The target was a predicted regulator of Ras-like GTPase activity, of the Roadblock/LC7/MglB family, from Desulfuromonadia.

Target sequence: MFKKILETIVDNCSGGVGAVLMGYDGISIDQYVIAENPLDLNLVGIEYSNVIKEVASAAEILNIGDLQELSIKTDHYYVIIHALTDDYFVALLVDRCGNYGQGRYLLMRESHALRAGLE

Starting minibinder: GIQHIDVLVTLRYFSKRKGRFELVPIGIPLELPASTSSEEVPREILKALKPEQVKMAEILRAQQ

Here is the predicted structure of the unmutated complex.
Amino acid sequence: MFKKILETIVDNCSGGVGAVLMGYDGISIDQYVIAENPLDLNLVGIEYSNVIKEVASAAEILNIGDLQELSIKTDHYYVIIHALTDDYFVALLVDRCGNYGQGRYLLMRESHALRAGLE
Amino acid sequence: GIQHIDVLVTLRYFSKRKGRFELVPIGIPLELPASTSSEEVPREILKALKPEQVKMAEILRAQQ
Repeated sequence: MFKKILETIVDNCSGGVGAVLMGYDGISIDQYVIAENPLDLNLVGIEYSNVIKEVASAAEILNIGDLQELSIKTDHYYVIIHALTDDYFVALLVDRCGNYGQGRYLLMRESHALRAGLE
Repeated sequence: GIQHIDVLVTLRYFSKRKGRFELVPIGIPLELPASTSSEEVPREILKALKPEQVKMAEILRAQQ
């Protein structure tokens, strides 16, 4: 179950707010959030999927590599997005006072299990 | 006021010189009005990324 993996990522990340496993079409497969604010998590996934598509498209057209991770640091929060397959990504939302580096590590560590579940 | 946004892109590419895959971090700093909503932030990032694509390609080609 994807939810248990997402729960592990969020609950072990200081300041973790939520994580979503989502397709680039904007359809969420699963999510876990400590606060009940589905708009923020869905907005992060949908709006930032357009950003990740633009970067991935540029990388492919220019033949300069494959997108692995996209991170956005704002004054209010961190968004960490890890590409899993051609069709799916995982996004983690972390409070600004949380541990960004830990969030990156947890996504990287758990990405293999998430990817395996999607195959 | 101003809010500071860092967009960090990590690409995985095959280095012909080294004979292996490498991870390349690329940072794109932005300054947006503090009033910029969470919905507007990703749209402003998209606008900023369009001109940076050429720079990303130049950086990676120089490493090959």

All structures and outcomes were computed by comparing predicted interfaces, and none was measured.

The first trial mutated the binder with R12K, I45P and L60F. Strand residue Arg12 had paired backbones with target Asp66, while in the helix Ile45 had packed against target Tyr48, Val51 and Ile72, and Leu60 against target Ile64. The variant ranked far worse than the parent sequence, the best design so far. It could not be placed reliably, plausibly because proline disturbed the helix and its hydrophobic packing.

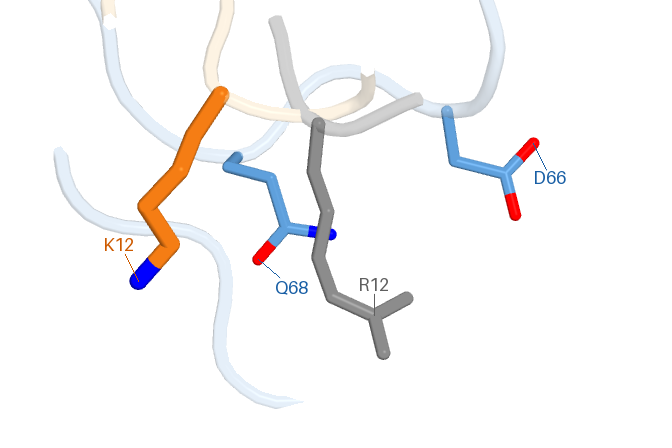
R12K near target Asp66 and Gln68, with the old side chain gray, the new one orange and target residues blue. Only one of the repeated predictions is pictured each time, with dashes for its possible hydrogen bonds; the text goes by what most predictions agree on, which may be fewer bonds.

Trial 2 combined S35T, P42Q and K50F. Loop residue Ser35 had made no lasting contact, Pro42 had rested on target Glu47 and Tyr48, and Lys50 had formed a salt bridge with target Glu54. The mutations were predicted to destabilize the complex. Gln42 still met target Glu47, but Phe50 only grazed the surface, and binder Arg43 lost its bridge to Glu47. Losing these charge pairs may explain the decline.

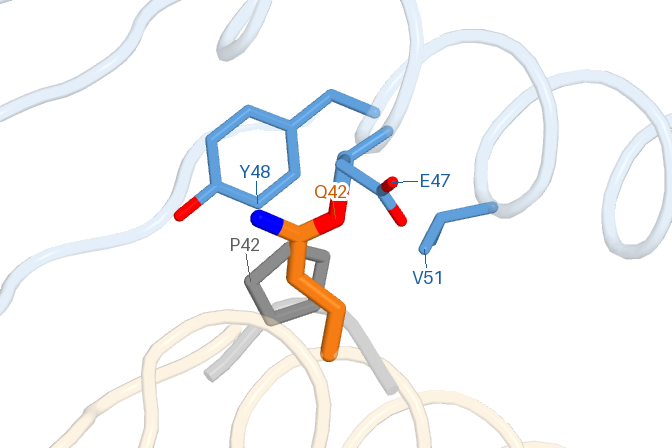
P42Q beside target Glu47, Tyr48 and Val51.

Trial 3 introduced T10P, S38G and K50Y. Thr10 had shared backbone hydrogen bonds with target Gln68 and Glu69, Ser38 had brushed target Tyr77, and Lys50 had bridged to target Glu54. By the model, binding became far less likely. No dependable arrangement emerged. Proline lacks the amide hydrogen used in strand pairing, making T10P a suspect, although the helix mutations may have contributed.

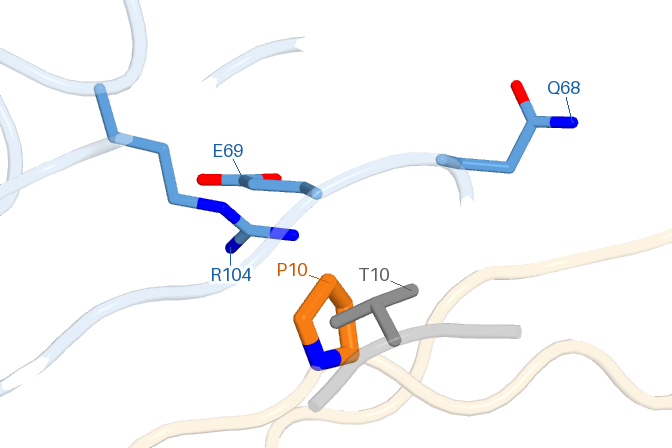
T10P with target Gln68, Glu69 and Arg104.

In trial 4 came D6P, L11A and V41T. Asp6 had paired backbones with target Lys73, Leu11 had packed against target Ile64 and Leu67, and Val41 had skimmed target Tyr48 and Tyr77. This design ranked worse. All three new residues made only faint contact, and the binder shifted so that its Leu8 paired with target Lys73 instead of Ser71. A lost backbone bond and a smaller hydrophobic anchor probably let the strand slip.

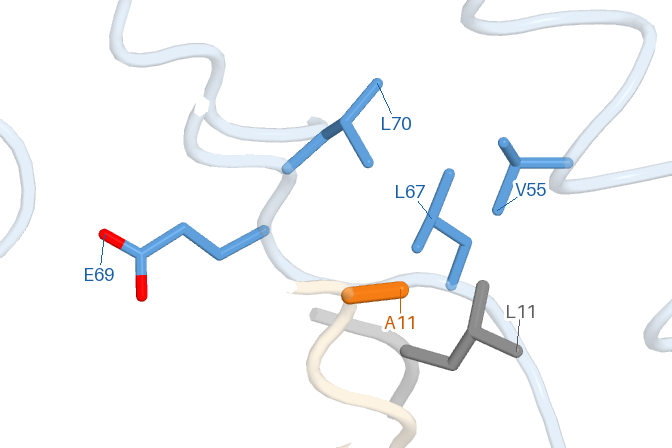
L11A near target Val55, Leu67, Glu69 and Leu70, with the old binder laid onto the new pose.

Trial 5 tested L8F, I45H and M56K. Leu8 had paired with target Ser71 and leaned on Lys73, Ile45 had sat on the target's Tyr48, Val51 and Ile72, and Met56 had grazed target Ile64. The set was predicted to destabilize the complex severely. The binder's placement was uncertain, so the cause was unclear, but polar histidine may have suited that hydrophobic patch poorly.

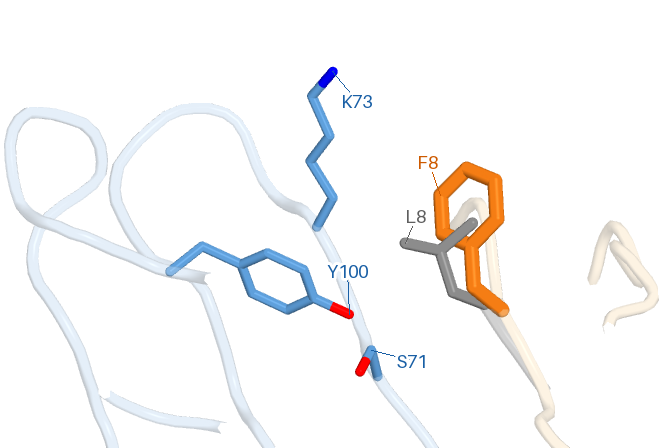
L8F beside target Ser71, Lys73 and Tyr100.

Trial 6 joined H4L to I45P and L60F. His4 had made a backbone hydrogen bond to target Asp75, Ile45 had covered the patch around target Val51, and Leu60 had met target Ile64. The result ranked far below the parent sequence. As in trial 1, no convincing complex formed in the model, pointing to the shared mutations, with a proline inside the helix the likelier problem.

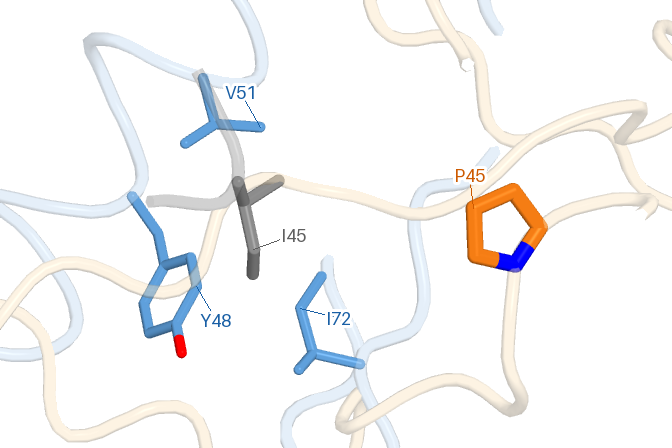
I45P near target Tyr48, Val51 and Ile72, with the variant laid onto the earlier design's pose.

Trial 7 brought H4K, D6E and M56Y. His4 and Asp6 had made backbone bonds to target Asp75 and Lys73, respectively, and Met56 had just reached target Ile64. The ranking was essentially unchanged, and the parent sequence stayed. Lys4 lost its bond, Glu6 kept the pairing, and Tyr56 settled against target Val55 and Ala58. The added packing may have offset the loss.

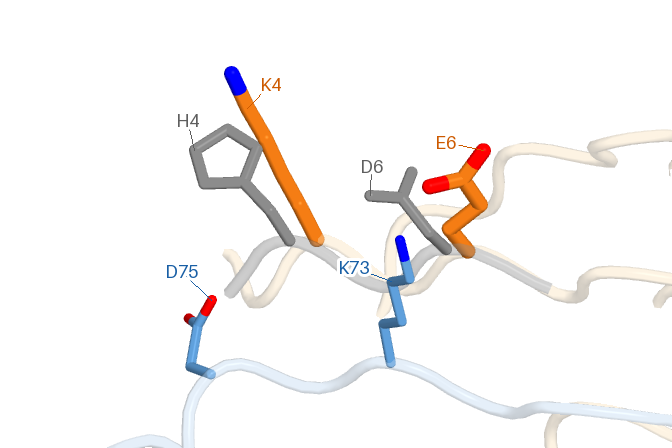
D6E and H4K with target Lys73 and Asp75.

Trial 8 made T10R, S38V and I45V. Thr10 had paired with target Gln68 and Glu69, Ser38 had lain near target Tyr77, and Ile45 had contacted target Tyr48, Val51 and Ile72. By the model, this variant was about as likely to bind, and it was not kept. Arg10 added a salt bridge to target Glu69 and a hydrogen bond to target Tyr100, but approached the target's positive Arg104. Val38 gained packing, while Val45 retained only target Val51. Gains and costs seemed to cancel.

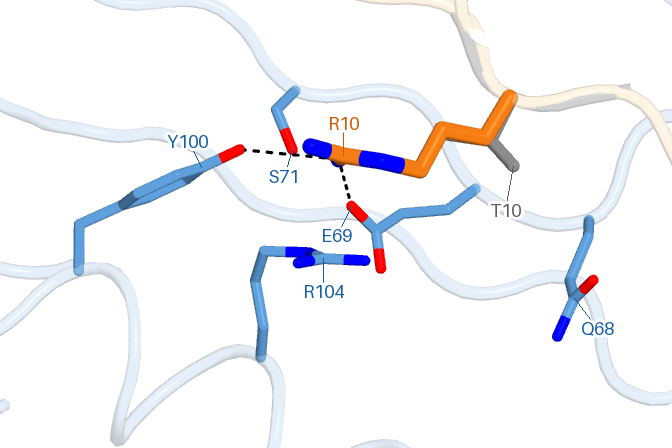
T10R among target Gln68, Glu69, Ser71, Tyr100 and Arg104.

Trial 9 altered the helix with L49A, M56F and R61N. The old contacts had all been light: Leu49 with target Val51 and Val55, Met56 with target Ile64, and Arg61 with target Leu62. Predicted stability held roughly level, leaving the parent sequence in place. Ala49 remained marginal and Asn61 had no lasting contact. Phe56 packed against target Val55, perhaps compensating for contacts lost elsewhere.

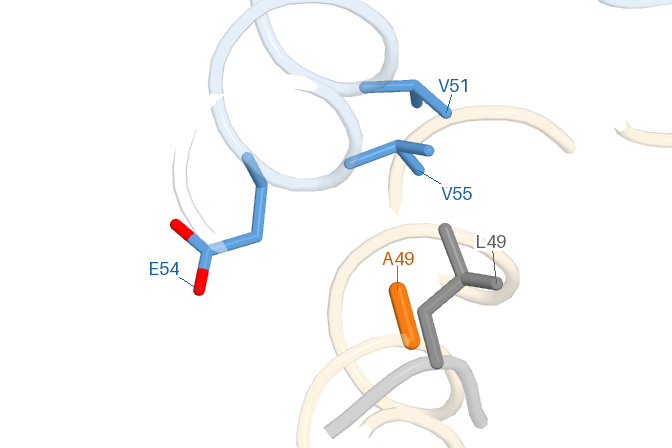
L49A beside target Val51, Glu54 and Val55.

Trial 10 combined L11I, Y13H and P42Q. Leu11 had packed against target Ile64 and Leu67, Tyr13 had brushed target Ile64 and Gly65, and Pro42 had rested on target Glu47 and Tyr48. The design ranked far better and became the parent sequence.

Ile11 now nestled among target Ala59, Ile64, Gly65, Asp66 and Leu67. His13 hydrogen-bonded to the backbone of target Ile64, and Gln42 to that of target Glu47 while also reaching Val51. Binder Ser38 and Gln53 gained hydrogen bonds too. A closer fit of both strand and helix probably helped, but no mutation could be credited alone, and P42Q had also appeared in a worse design.

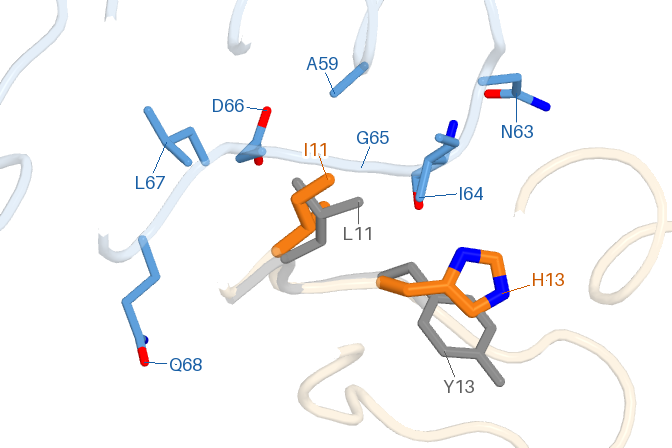
L11I and Y13H with target Ala59, Ile64, Gly65, Asp66 and Leu67.

Trial 11 applied H4K, I5D and L8V to the new parent sequence. His4 had bonded to target Asp75, Ile5 had grazed target Ile72 and Lys73, and Leu8 had paired with target Ser71. A large destabilization was predicted. Val8 kept its pairing, but Lys4 lost its bond, and the binder shifted, giving up packing at Ile11, His13 and Gln42. Since H4K had been tolerated in trial 7, the new charge at position 5 or the shorter side chain at 8 seemed more likely responsible.

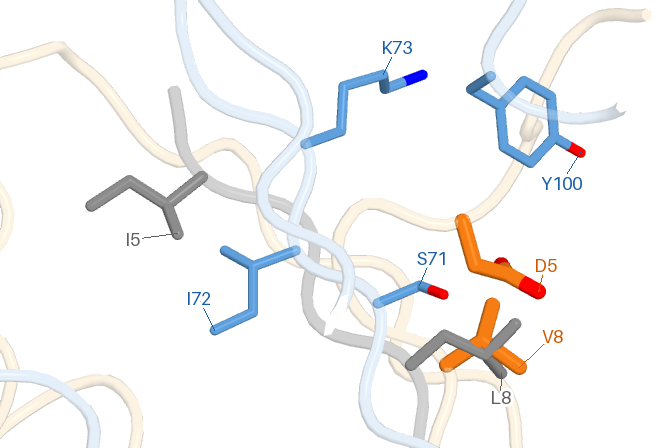
L8V and I5D near target Ser71, Ile72, Lys73 and Tyr100.

Trial 12 carried I2T, L8K and H13L. Ile2 had skimmed target Asp75, Leu8 had paired with target Ser71, and His13 had both bonded to and packed against target Ile64. The model made this variant far less likely to bind. Thr2 stayed peripheral and Lys8 kept the pairing, but Leu13 lost the hydrogen bond and most of the contact. That loss, or a positive charge near target Lys73, could account for the drop.

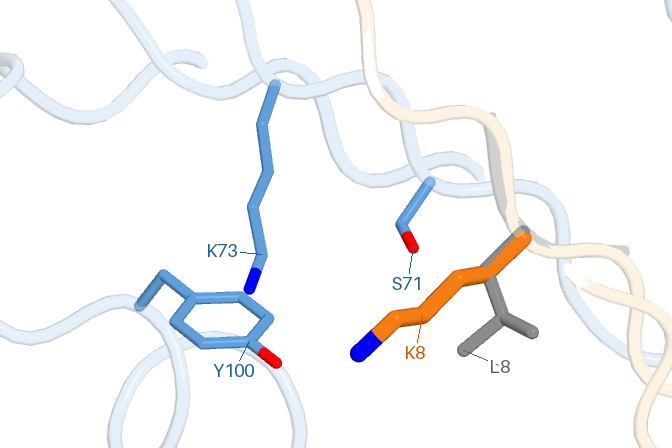
L8K beside target Ser71, Lys73 and Tyr100.

Trial 13 introduced Q3F, R12D and A57N. Gln3 had lightly touched target Asp75, Arg12 had held target Asp66 through both backbone pairing and a salt bridge, and Ala57 had packed against target Ile64. The variant ranked far worse. Its position could not be modelled with confidence. Asp12 may have repelled target Asp66, and polar Asn57 may have fitted poorly on a hydrophobic surface.

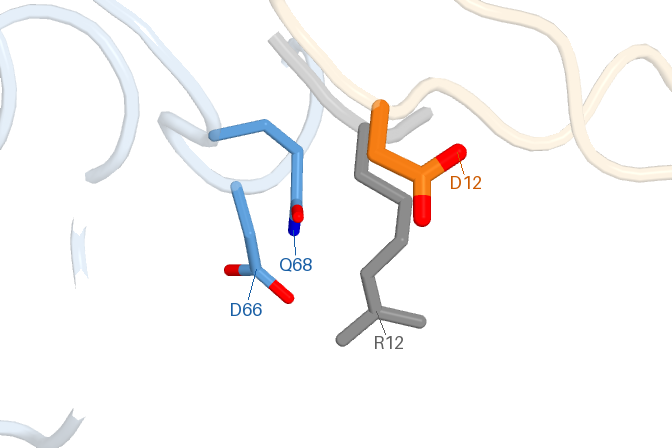
R12D with target Asp66 and Gln68.

Trial 14 tested D6E, T10I and Q53M. Asp6 had paired with target Lys73 and Thr10 with target Gln68 and Glu69, while Gln53 had hydrogen-bonded to the backbone of target Val55. The mutations were predicted to stabilize the complex and were carried forward. Glu6 and Ile10 kept their backbone bonds and added packing against target Lys73 and Glu69, respectively. Met53 lay across target Val55, Ala58 and Ala59, and binder Lys50 regained its bridge to target Glu54. Extra nonpolar contact around an intact strand was a likely reason.

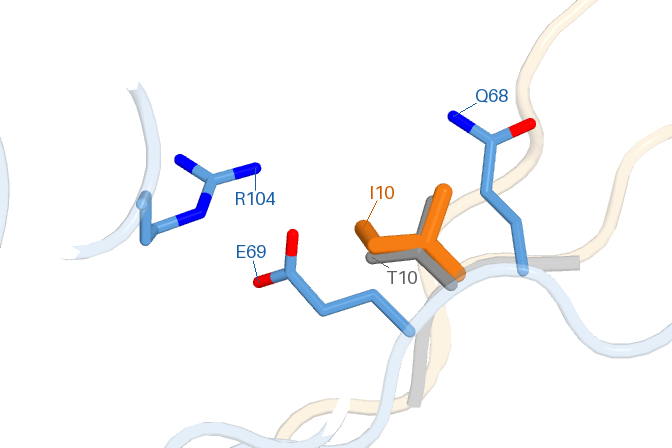
T10I near target Gln68, Glu69 and Arg104.

Trial 15 made H4Y, Q42K and L60E in this parent sequence. His4 had bonded to target Asp75, Gln42 had engaged target Glu47 and Val51, and Leu60 had covered target Ile64. Binding was less likely, by the model. Tyr4 and Lys42 preserved the old contacts, and Lys42 added a salt bridge to target Glu47. However, Glu60 left the interface and binder His13 lost its packing on target Ile64, suggesting that a charge was unwelcome beside that residue.

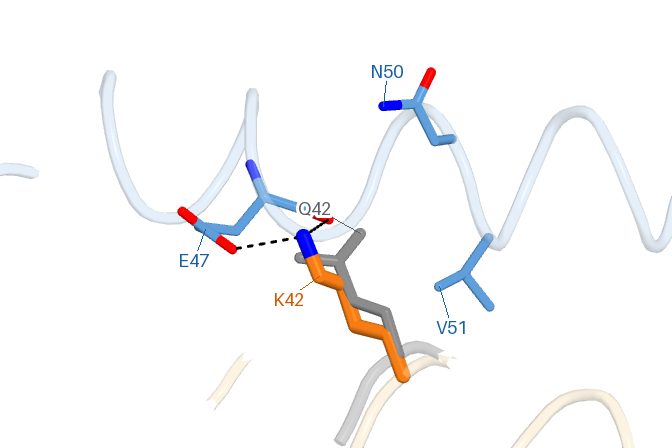
Q42K beside target Glu47, Asn50 and Val51.

Trial 16 brought I2S, L23D and L49H. The old residues had only grazed target Asp75, Gln68 and Val55, respectively. The design ranked worse than the parent sequence. Ser2 and Asp23 stayed marginal, while His49 pressed against target Val55. Binder Lys50 lost its salt bridge and Ala57 its contact with target Leu62, so histidine may have nudged the helix, though no mutation was isolated.

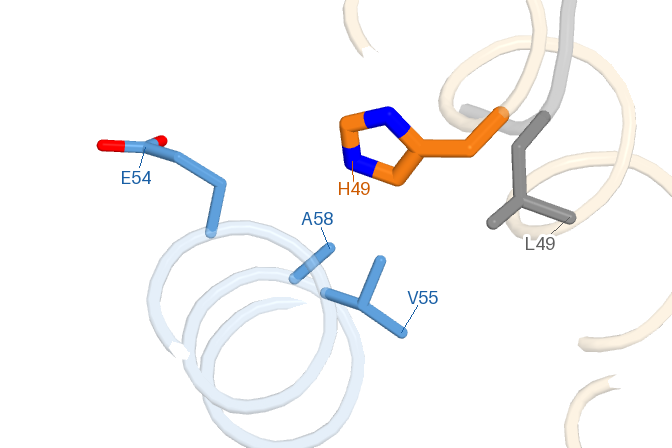
L49H with target Glu54, Val55 and Ala58.

The best design overall came from trial 14 and carried D6E, T10I, L11I, Y13H, P42Q and Q53M. It ranked far better than the start, with a confidently predicted interface.

Final sequence: GIQHIEVLVIIRHFSKRKGRFELVPIGIPLELPASTSSEEVQREILKALKPEMVKMAEILRAQQ

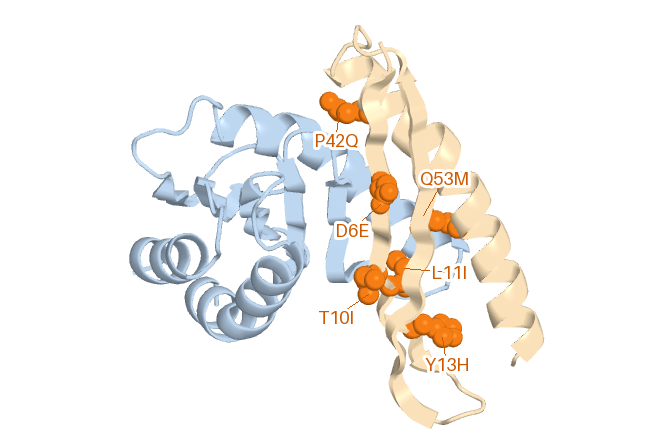
The final complex, with the target pale blue, the binder pale orange and side chains that differ from the start as orange spheres.

The predictions favored a binder strand, from position 4 to 13, hydrogen-bonded along the target from Asp75 back to Ile64. The best combination had glutamate at 6, leucine at 8, branched hydrophobic residues at 7, 9, 10 and 11, arginine at 12 beside target Asp66, and a hydrogen-bonding histidine at 13.

On the binder's helix, they favored polar Ser38 and Gln42 facing target Glu47, and positive Lys50 facing target Glu54. An aliphatic residue suited position 45, while nonpolar residues at 46, 53, 54, 57 and 60 covered the target's surface from Val51 to Ile64.

Because mutations always came in groups, the warnings remained inferences. The predictions disfavored designs with proline in the paired strand or at position 45, histidine at 45 or 49, an aromatic residue at 50, alanine at 11, leucine at 13, or a negative charge at 5, 12 or 60.